The target is a putative quinol monooxygenase from Ectobacillus.

Target sequence: MIIIHATLTIDATKEALFLQEITPLLEASRAEEGNISYTLTKNAQKENEFIMVEVWKDLRAVSAHNTSTHFTAFSENARDFVIAPIELKMYEASTLK

Starting nanobody, numbered sequentially along its chain: QVQLVESGGGLVQVGGSLRLSCVVSGSYFRFSNIGWYRQAPGKRREMVADILSDDIIRYAGSVKGRFTISRDNAKKTSYLQMNNVKPEDTGVYYCRLTNWAAYWGQGTQVTVSS

Predicted complex (target, then binder):
Amino acid sequence: MIIIHATLTIDATKEALFLQEITPLLEASRAEEGNISYTLTKNAQKENEFIMVEVWKDLRAVSAHNTSTHFTAFSENARDFVIAPIELKMYEASTLK
Amino acid sequence: QVQLVESGGGLVQVGGSLRLSCVVSGSYFRFSNIGWYRQAPGKRREMVADILSDDIIRYAGSVKGRFTISRDNAKKTSYLQMNNVKPEDTGVYYCRLTNWAAYWGQGTQVTVSS
Repeated sequence: MIIIHATLTIDATKEALFLQEITPLLEASRAEEGNISYTLTKNAQKENEFIMVEVWKDLRAVSAHNTSTHFTAFSENARDFVIAPIELKMYEASTLK
Repeated sequence: QVQLVESGGGLVQVGGSLRLSCVVSGSYFRFSNIGWYRQAPGKRREMVADILSDDIIRYAGSVKGRFTISRDNAKKTSYLQMNNVKPEDTGVYYCRLTNWAAYWGQGTQVTVSS
């Protein structure tokens, strides 16, 4: 199981457009076979900071996502919304029972 | 702060070989897609080769069997080995890193002479 945290620091003047543009990405990503979850979160303690919390079955699922039309369409435009480099953290994990 | 720096371009004779390098800093490398694109004068930028996050390698039909893409995860470097080059291989070669965003290098010129 692969966990990804993508931290996006969004231009405050473009937050509404960002939320509009990312909605198709959320819907299409959750429909991918290898997706376990795909959740956009907002940091309650830091303005303009969003974290995409992604859980994938395996690295093959991540690769399929990274090459998908919905993800590549958004990633080409992502620089229009952010005011800092996108920070990525990736983990290999298993659910504790 | 993500940087991609291409090197290794230059003049090469038809049928010759050239090796391009792309050094990446400021981003995850091993689990990102890394690829090479080229642009000839007056043409659109086209995909040449890429390595996906699960190590699947893809080539454009025009270069398959002649070019080899590889990466060194410890050095955060991708290589494009160009063998048996043709005049149509002339152009600016760009590396591209894709994870949550797409990043491009500045490009390196390759010129194939007869």

Structures and outcomes alike are computed, so every verdict is a prediction rather than a measurement.

## Step 1: position 52

Problem: What does L to N at position 52, in the nanobody's CDR2 loop, do?

Solution: Predicted binding is reduced, so the starting sequence remains the working design. A hydrophobic side chain becomes a polar amide, but neither version has a reliable placement on the target, so contacts cannot explain the loss.

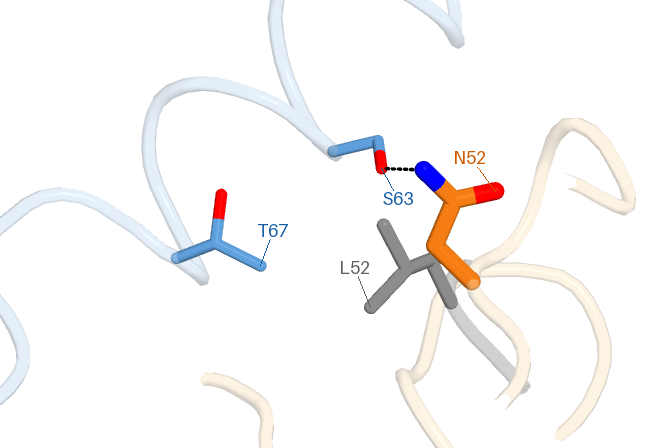
L to N at position 52 with target S63 and T67, showing the old side chain in gray, the new in orange and target residues in blue. In every panel, a dashed line is a polar contact in that particular model; some don't hold up in repeat predictions, and the text doesn't count them.

## Step 2: positions 53, 54 and 96

Problem: How do S to V at position 53 and D to V at position 54 in CDR2 fare with R to G at position 96 in CDR3?

Solution: The calculation disfavors the set, and it is dropped. It removes two charges and makes CDR2 greasier, but the binding geometry stays uncertain and no edit can be singled out.

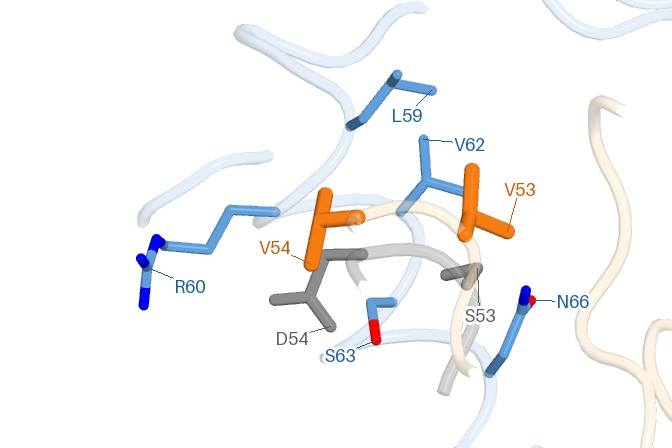
S to V at position 53 and D to V at position 54, with target L59, R60, V62, S63 and N66.

## Step 3: positions 31 and 33

Problem: In CDR1, what comes of F to L at position 31 plus N to F at position 33?

Solution: Predicted binding is essentially unchanged, and neither edit is kept. The loop loses an aromatic ring at one site and gains one at another, still without a trustworthy fit to the target.

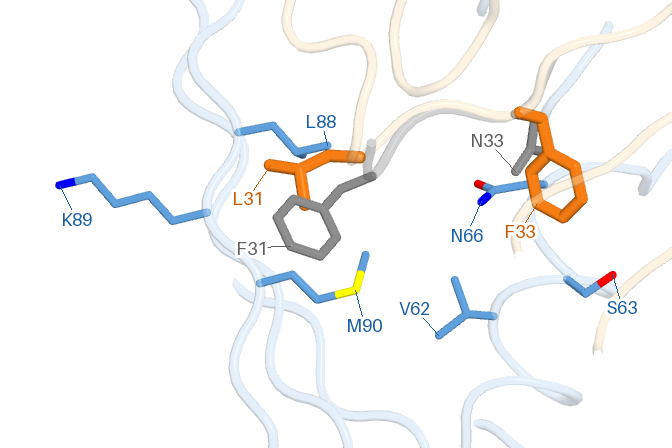
F to L at position 31 and N to F at position 33, with the old binder overlaid on the new pose and target S63, N66, L88 and M90.

## Step 4: position 53

Problem: What happens with S to V at position 53 alone?

Solution: Predicted binding is improved, and V53 enters the working design. The nanobody now takes a well-defined position, with valine's branched side chain against V62 and S63 on a target helix. Since the same edit is part of step 2, that loss probably comes from the change at position 54, at 96, or both.

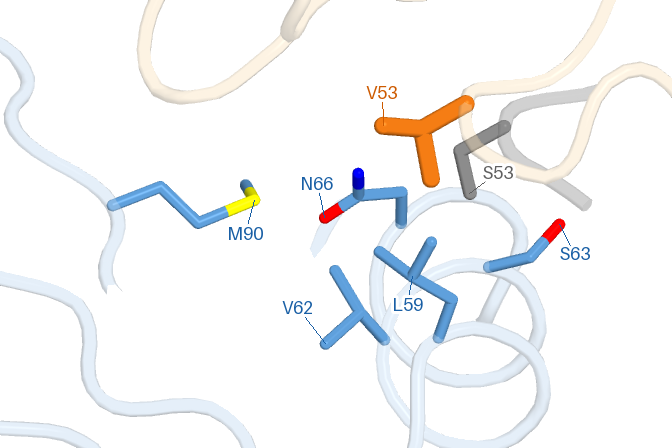
S to V at position 53, with target L59, V62, S63, N66 and M90.

## Step 5: position 33

Problem: Does N to Q at position 33, a one-carbon extension in CDR1, matter?

Solution: It brings a predicted gain and is kept. Both amides only graze target N66 and T67, and the differences lie elsewhere. Binder T98 now meets target F71, binder W100 meets target L88, and binder Y103 meets target R79, while binder Y28 and D54 lose packing against target L88 and S63, respectively. The benefit may be indirect, through a better-seated CDR3.

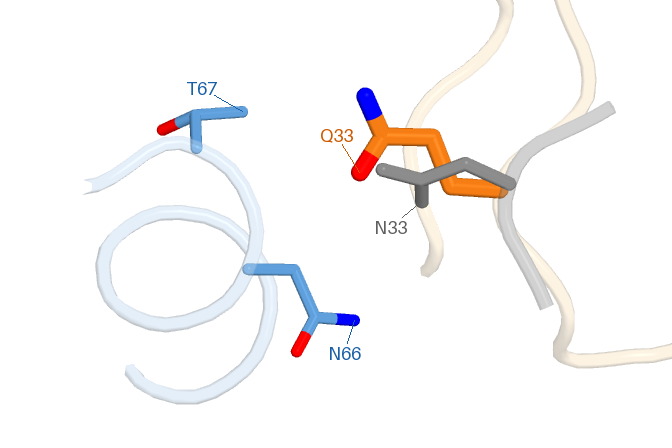
N to Q at position 33, with target N66 and T67.

## Step 6: position 58

Problem: What is the effect of R to N at position 58 in CDR2?

Solution: This is a predicted loss, so R58 stays. The long arginine brushes target T67, whereas the shorter, neutral asparagine holds no lasting contact. Binder Y28 regains target L88 without making up the difference. Reach or charge may matter, though so light a contact is thin evidence.

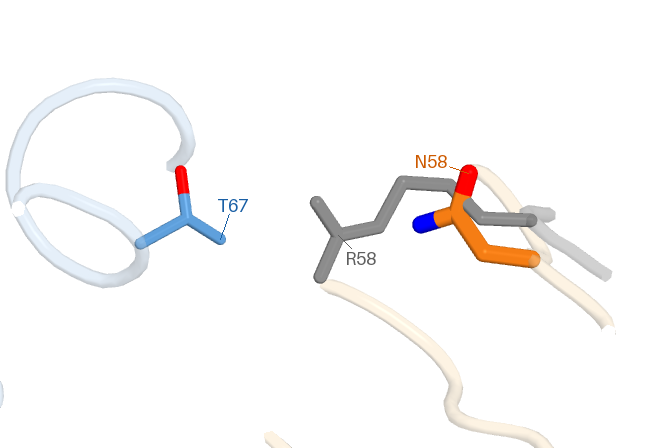
R to N at position 58, with target T67.

## Step 7: positions 58 and 103

Problem: How does the design respond to R to Y at position 58 with Y to W at position 103 in CDR3?

Solution: Predicted binding is reduced, and the pair is discarded. Either aromatic at 103 rests against target R79, but binder Y58 gives up the light touch on target T67. Binder N99 also loses target L88, and binder W100 loses target I86. Removing R58 could contribute, as in step 6, and so could the larger ring in CDR3.

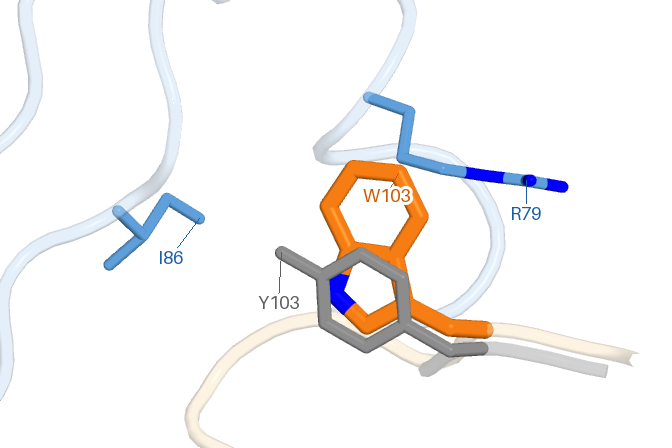
Y to W at position 103, with target R79 and I86.

## Step 8: positions 28, 96 and 102

Problem: What follows from Y to R at position 28 in CDR1, with R to Y at position 96 and A to V at position 102 in CDR3?

Solution: The predicted loss is large, and none is kept. Neutral tyrosine cannot replace the salt bridge from binder R96 to target E76. Binder A102 lies against target E76 and hydrogen-bonds through its backbone to target S75 and R79, while the bulkier valine only skims S75 and R79. Binder T98 loses target F71, and position 28 stays marginal. The CDR3 edits are the likelier causes, though neither is isolated.

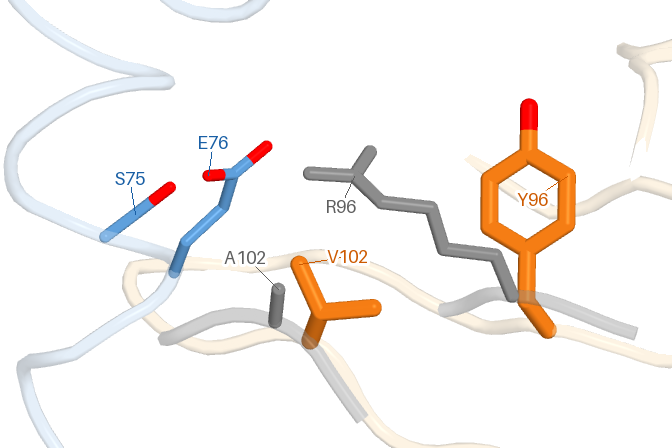
A to V at position 102 and R to Y at position 96, with target S75 and E76.

## Step 9: positions 31 and 96

Problem: What about F to S at position 31 together with R to W at position 96?

Solution: The pair is disfavored by the calculation and set aside. Binder F31 spans the hydrophobic target residues L59 and M90, but little serine reaches only M90. Tryptophan forfeits the salt bridge to target E76, which also loses its hydrogen bond from binder W104, and binder T98 leaves target F71. Either edit could account for the loss.

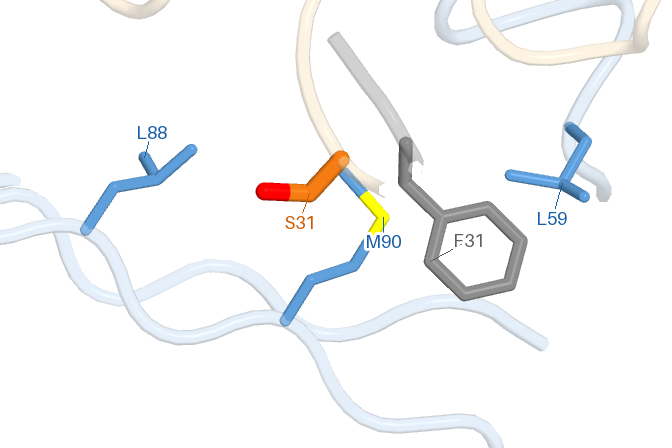
F to S at position 31, with target L59, L88 and M90.

## Step 10: positions 98, 99 and 100

Problem: How does CDR3 take T to Y at position 98, N to W at position 99 and W to M at position 100?

Solution: Predicted binding is sharply reduced, and the edits are rejected. Beforehand, binder W100 fills a hydrophobic pocket of target A6, L8, L25, M52, F71, F74, I86 and L88, and hydrogen-bonds to target E54. Binder T98 and N99 sit against target F71 and L88. Afterward, the nanobody cannot be placed reliably. Methionine lacks tryptophan's broad ring and NH donor, a plausible cause, but its two enlarged neighbors could also obstruct the fit.

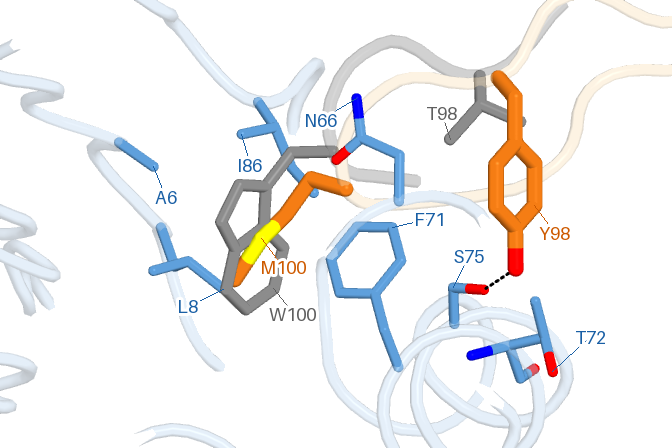
W to M at position 100 and T to Y at position 98, with target residues including A6, L8, F71 and I86.

## Step 11: position 56

Problem: What does I to V at position 56 in CDR2 change?

Solution: Predicted binding stays about the same, and I56 is retained. Neither residue engages the target consistently, which is probably why trimming one carbon matters so little.

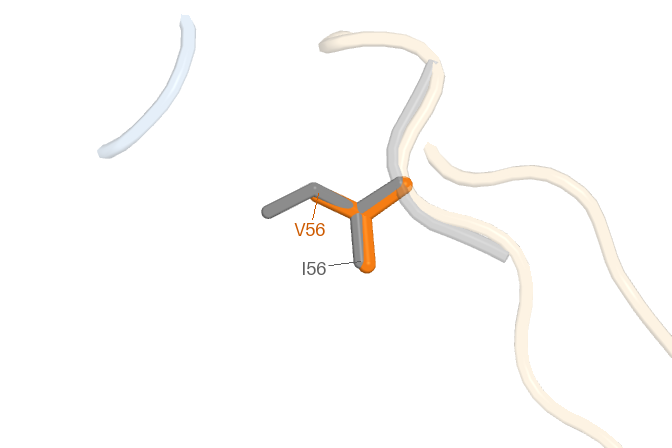
I to V at position 56, with no target residue near enough to show.

## Step 12: positions 28 and 96

Problem: Where do Y to E at position 28 and R to K at position 96 lead?

Solution: The calculation favors them, and both join the working design. Lysine keeps the positive charge and the salt bridge to target E76. Glutamate gives up tyrosine's faint contact with target M90, while binder W100 adds target A78 to its pocket. A snugger tryptophan may explain the gain, but neither edit can take sole credit.

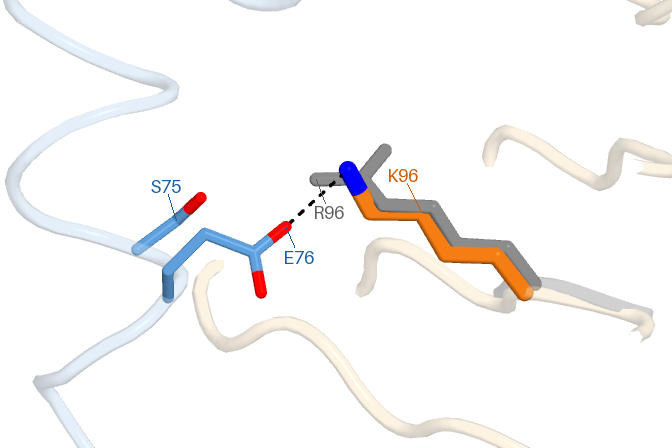
R to K at position 96, with target S75 and E76.

## Step 13: positions 27, 96 and 98

Problem: What results from S to M at position 27 in CDR1, K to R at position 96 and T to L at position 98?

Solution: Predicted binding is improved, and all three are carried forward. Where threonine meets target F71, the longer, more hydrophobic leucine covers both F71 and N66. The restored arginine still pairs with target E76, and position 27 has no persistent contact in either form. Leucine's extra packing is the most visible explanation, although it is not tested alone.

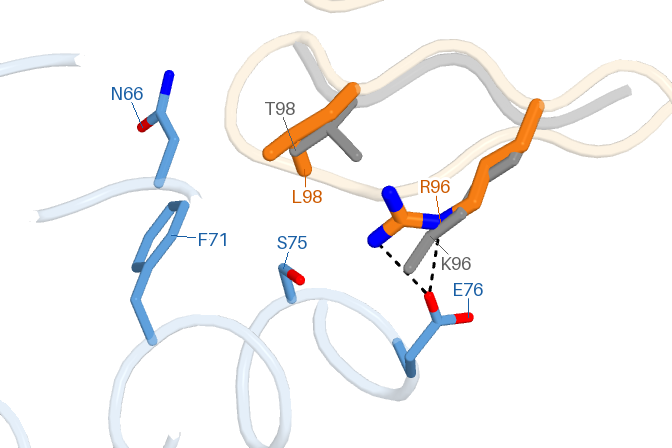
T to L at position 98 and K to R at position 96, with target N66, F71, S75 and E76.

## Step 14: position 53

Problem: How does V to N at position 53 fare?

Solution: Predicted binding is roughly unchanged, so V53 stays. Valine's backbone hydrogen bond to target S63 gives way to asparagine leaning on target L59. Binder L52 loses target T67 and binder D54 loses target L59 and R60, while binder V2 picks up target P85 and binder F31 gains target L88 and K89. These trades may cancel out, and position 53 does not seem to need a hydrophobic residue in this design.

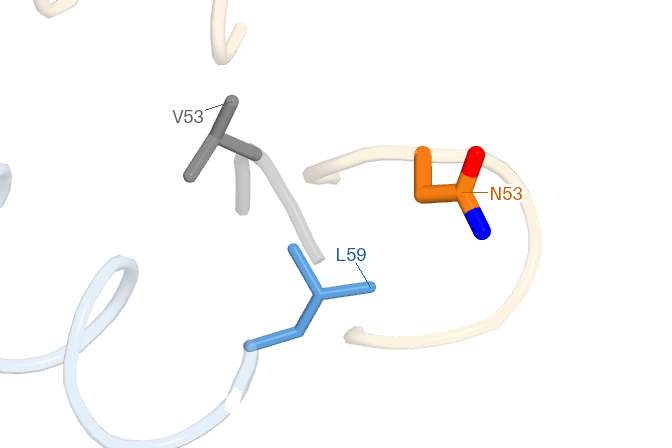
V to N at position 53 beside target L59, with the old binder overlaid on the new pose.

## Step 15: positions 31, 54 and 96

Problem: What do F to L at position 31, D to E at position 54 and R to G at position 96 do together?

Solution: They give a large predicted loss and are dropped. Binder D54 nestles against target L59 and R60 and hydrogen-bonds to target S63. Glutamate, equally charged but longer, keeps none of this. Glycine erases the salt bridge to target E76, and position 31 swaps target L59 for M90.

The nanobody shifts: its Q33 gains hydrogen bonds to target S63 and N66, but its V53 and L98 lose their contacts. Disturbing CDR2 and CDR3 at once may be why the loss is so steep.

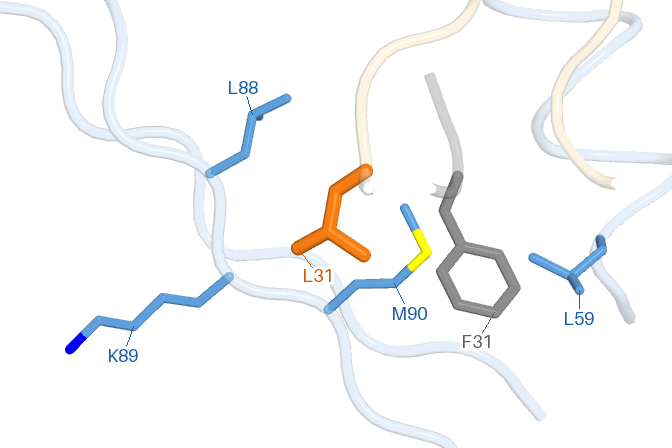
F to L at position 31, with target L59, L88, K89 and M90.

## Step 16: positions 52 and 53

Problem: In CDR2, what comes of L to A at position 52 with V to F at position 53?

Solution: The calculation strongly disfavors the pair, leaving the working design as it is. Alanine hardly reaches target S63 and T67, which leucine presses against. Phenylalanine spreads over target L59, V62 and S63, but binder D54 trades its contacts with target L59 and R60 and its backbone hydrogen bond to S63 for packing against S63. Moving bulk along the loop may unseat D54, and new contacts with target P85 and T72 do not compensate.

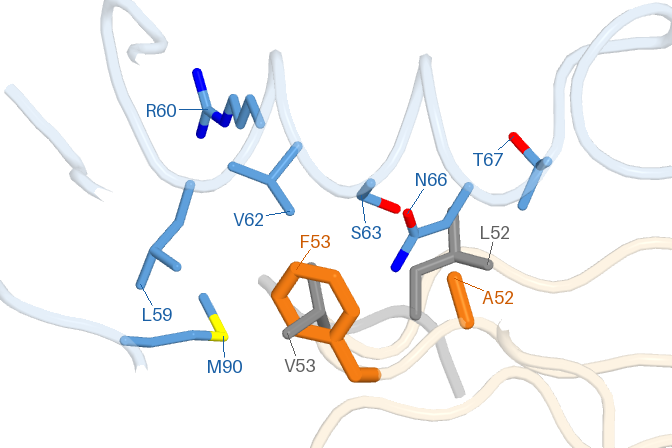
L to A at position 52 and V to F at position 53, with target residues including L59, V62, S63 and T67.

## Step 17: position 102

Problem: What is the effect of A to H at position 102 in CDR3?

Solution: Predicted binding is greatly reduced, and A102 stays. Histidine still touches target E76 and hydrogen-bonds to target S75, but alanine's backbone-to-backbone bond with S75 is gone. Binder Y103 loses target R79, and binder W104 loses its hydrogen bond to target E76. Along with the valine in step 8, this suggests that only a small side chain lets the backbone approach closely.

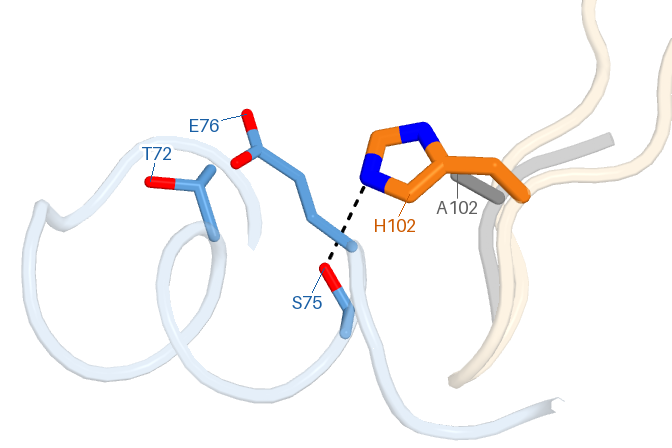
A to H at position 102, with target T72, S75 and E76.

## What this target wants

The best design comes from step 13, with predicted binding far better than the start and a confidently modelled interface. It carries S to M at position 27, Y to E at position 28, N to Q at position 33, S to V at position 53 and T to L at position 98.

Final sequence: QVQLVESGGGLVQVGGSLRLSCVVSGMEFRFSQIGWYRQAPGKRREMVADILVDDIIRYAGSVKGRFTISRDNAKKTSYLQMNNVKPEDTGVYYCRLLNWAAYWGQGTQVTVSS

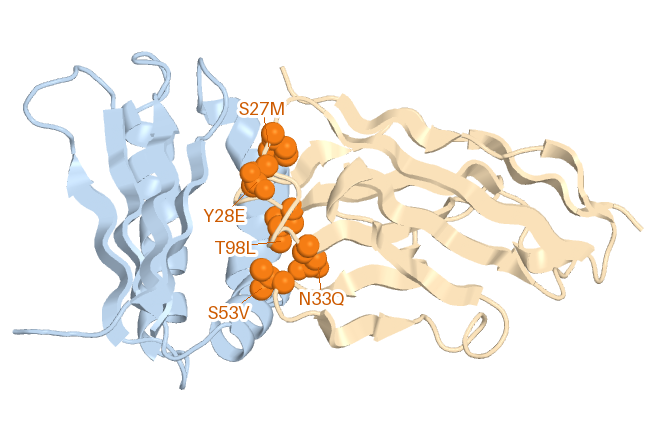
The whole final complex, with the target pale blue, the binder pale orange and side chains that differ from the start as orange spheres.

The predictions favor an interface built around CDR3. Binder W100 puts a large aromatic ring into a hydrophobic pocket and hydrogen-bonds to target E54, supported by a hydrophobic L98 on target N66 and F71 and by N99 on target L88. Binder position 96 suits arginine or lysine opposite target E76, and position 102 suits alanine, its backbone bonded to that of target S75. Binder A101 and Y103 lie against target R79, and framework W104 hydrogen-bonds to target E76.

Along the target helix from L59 to T67, the favored binder has hydrophobic F31 and L52, a short, hydrogen-bonding D54 and a long R58. Valine is favored over serine at position 53, with asparagine about as good, and Q33 seems to help indirectly.

The clearest things to avoid are histidine at 102 and asparagine at 58, each a predicted loss alone. Combined edits also argue against losing the positive charge at 96, replacing W100 while enlarging its neighbors, altering D54, or moving bulk from position 52 to 53.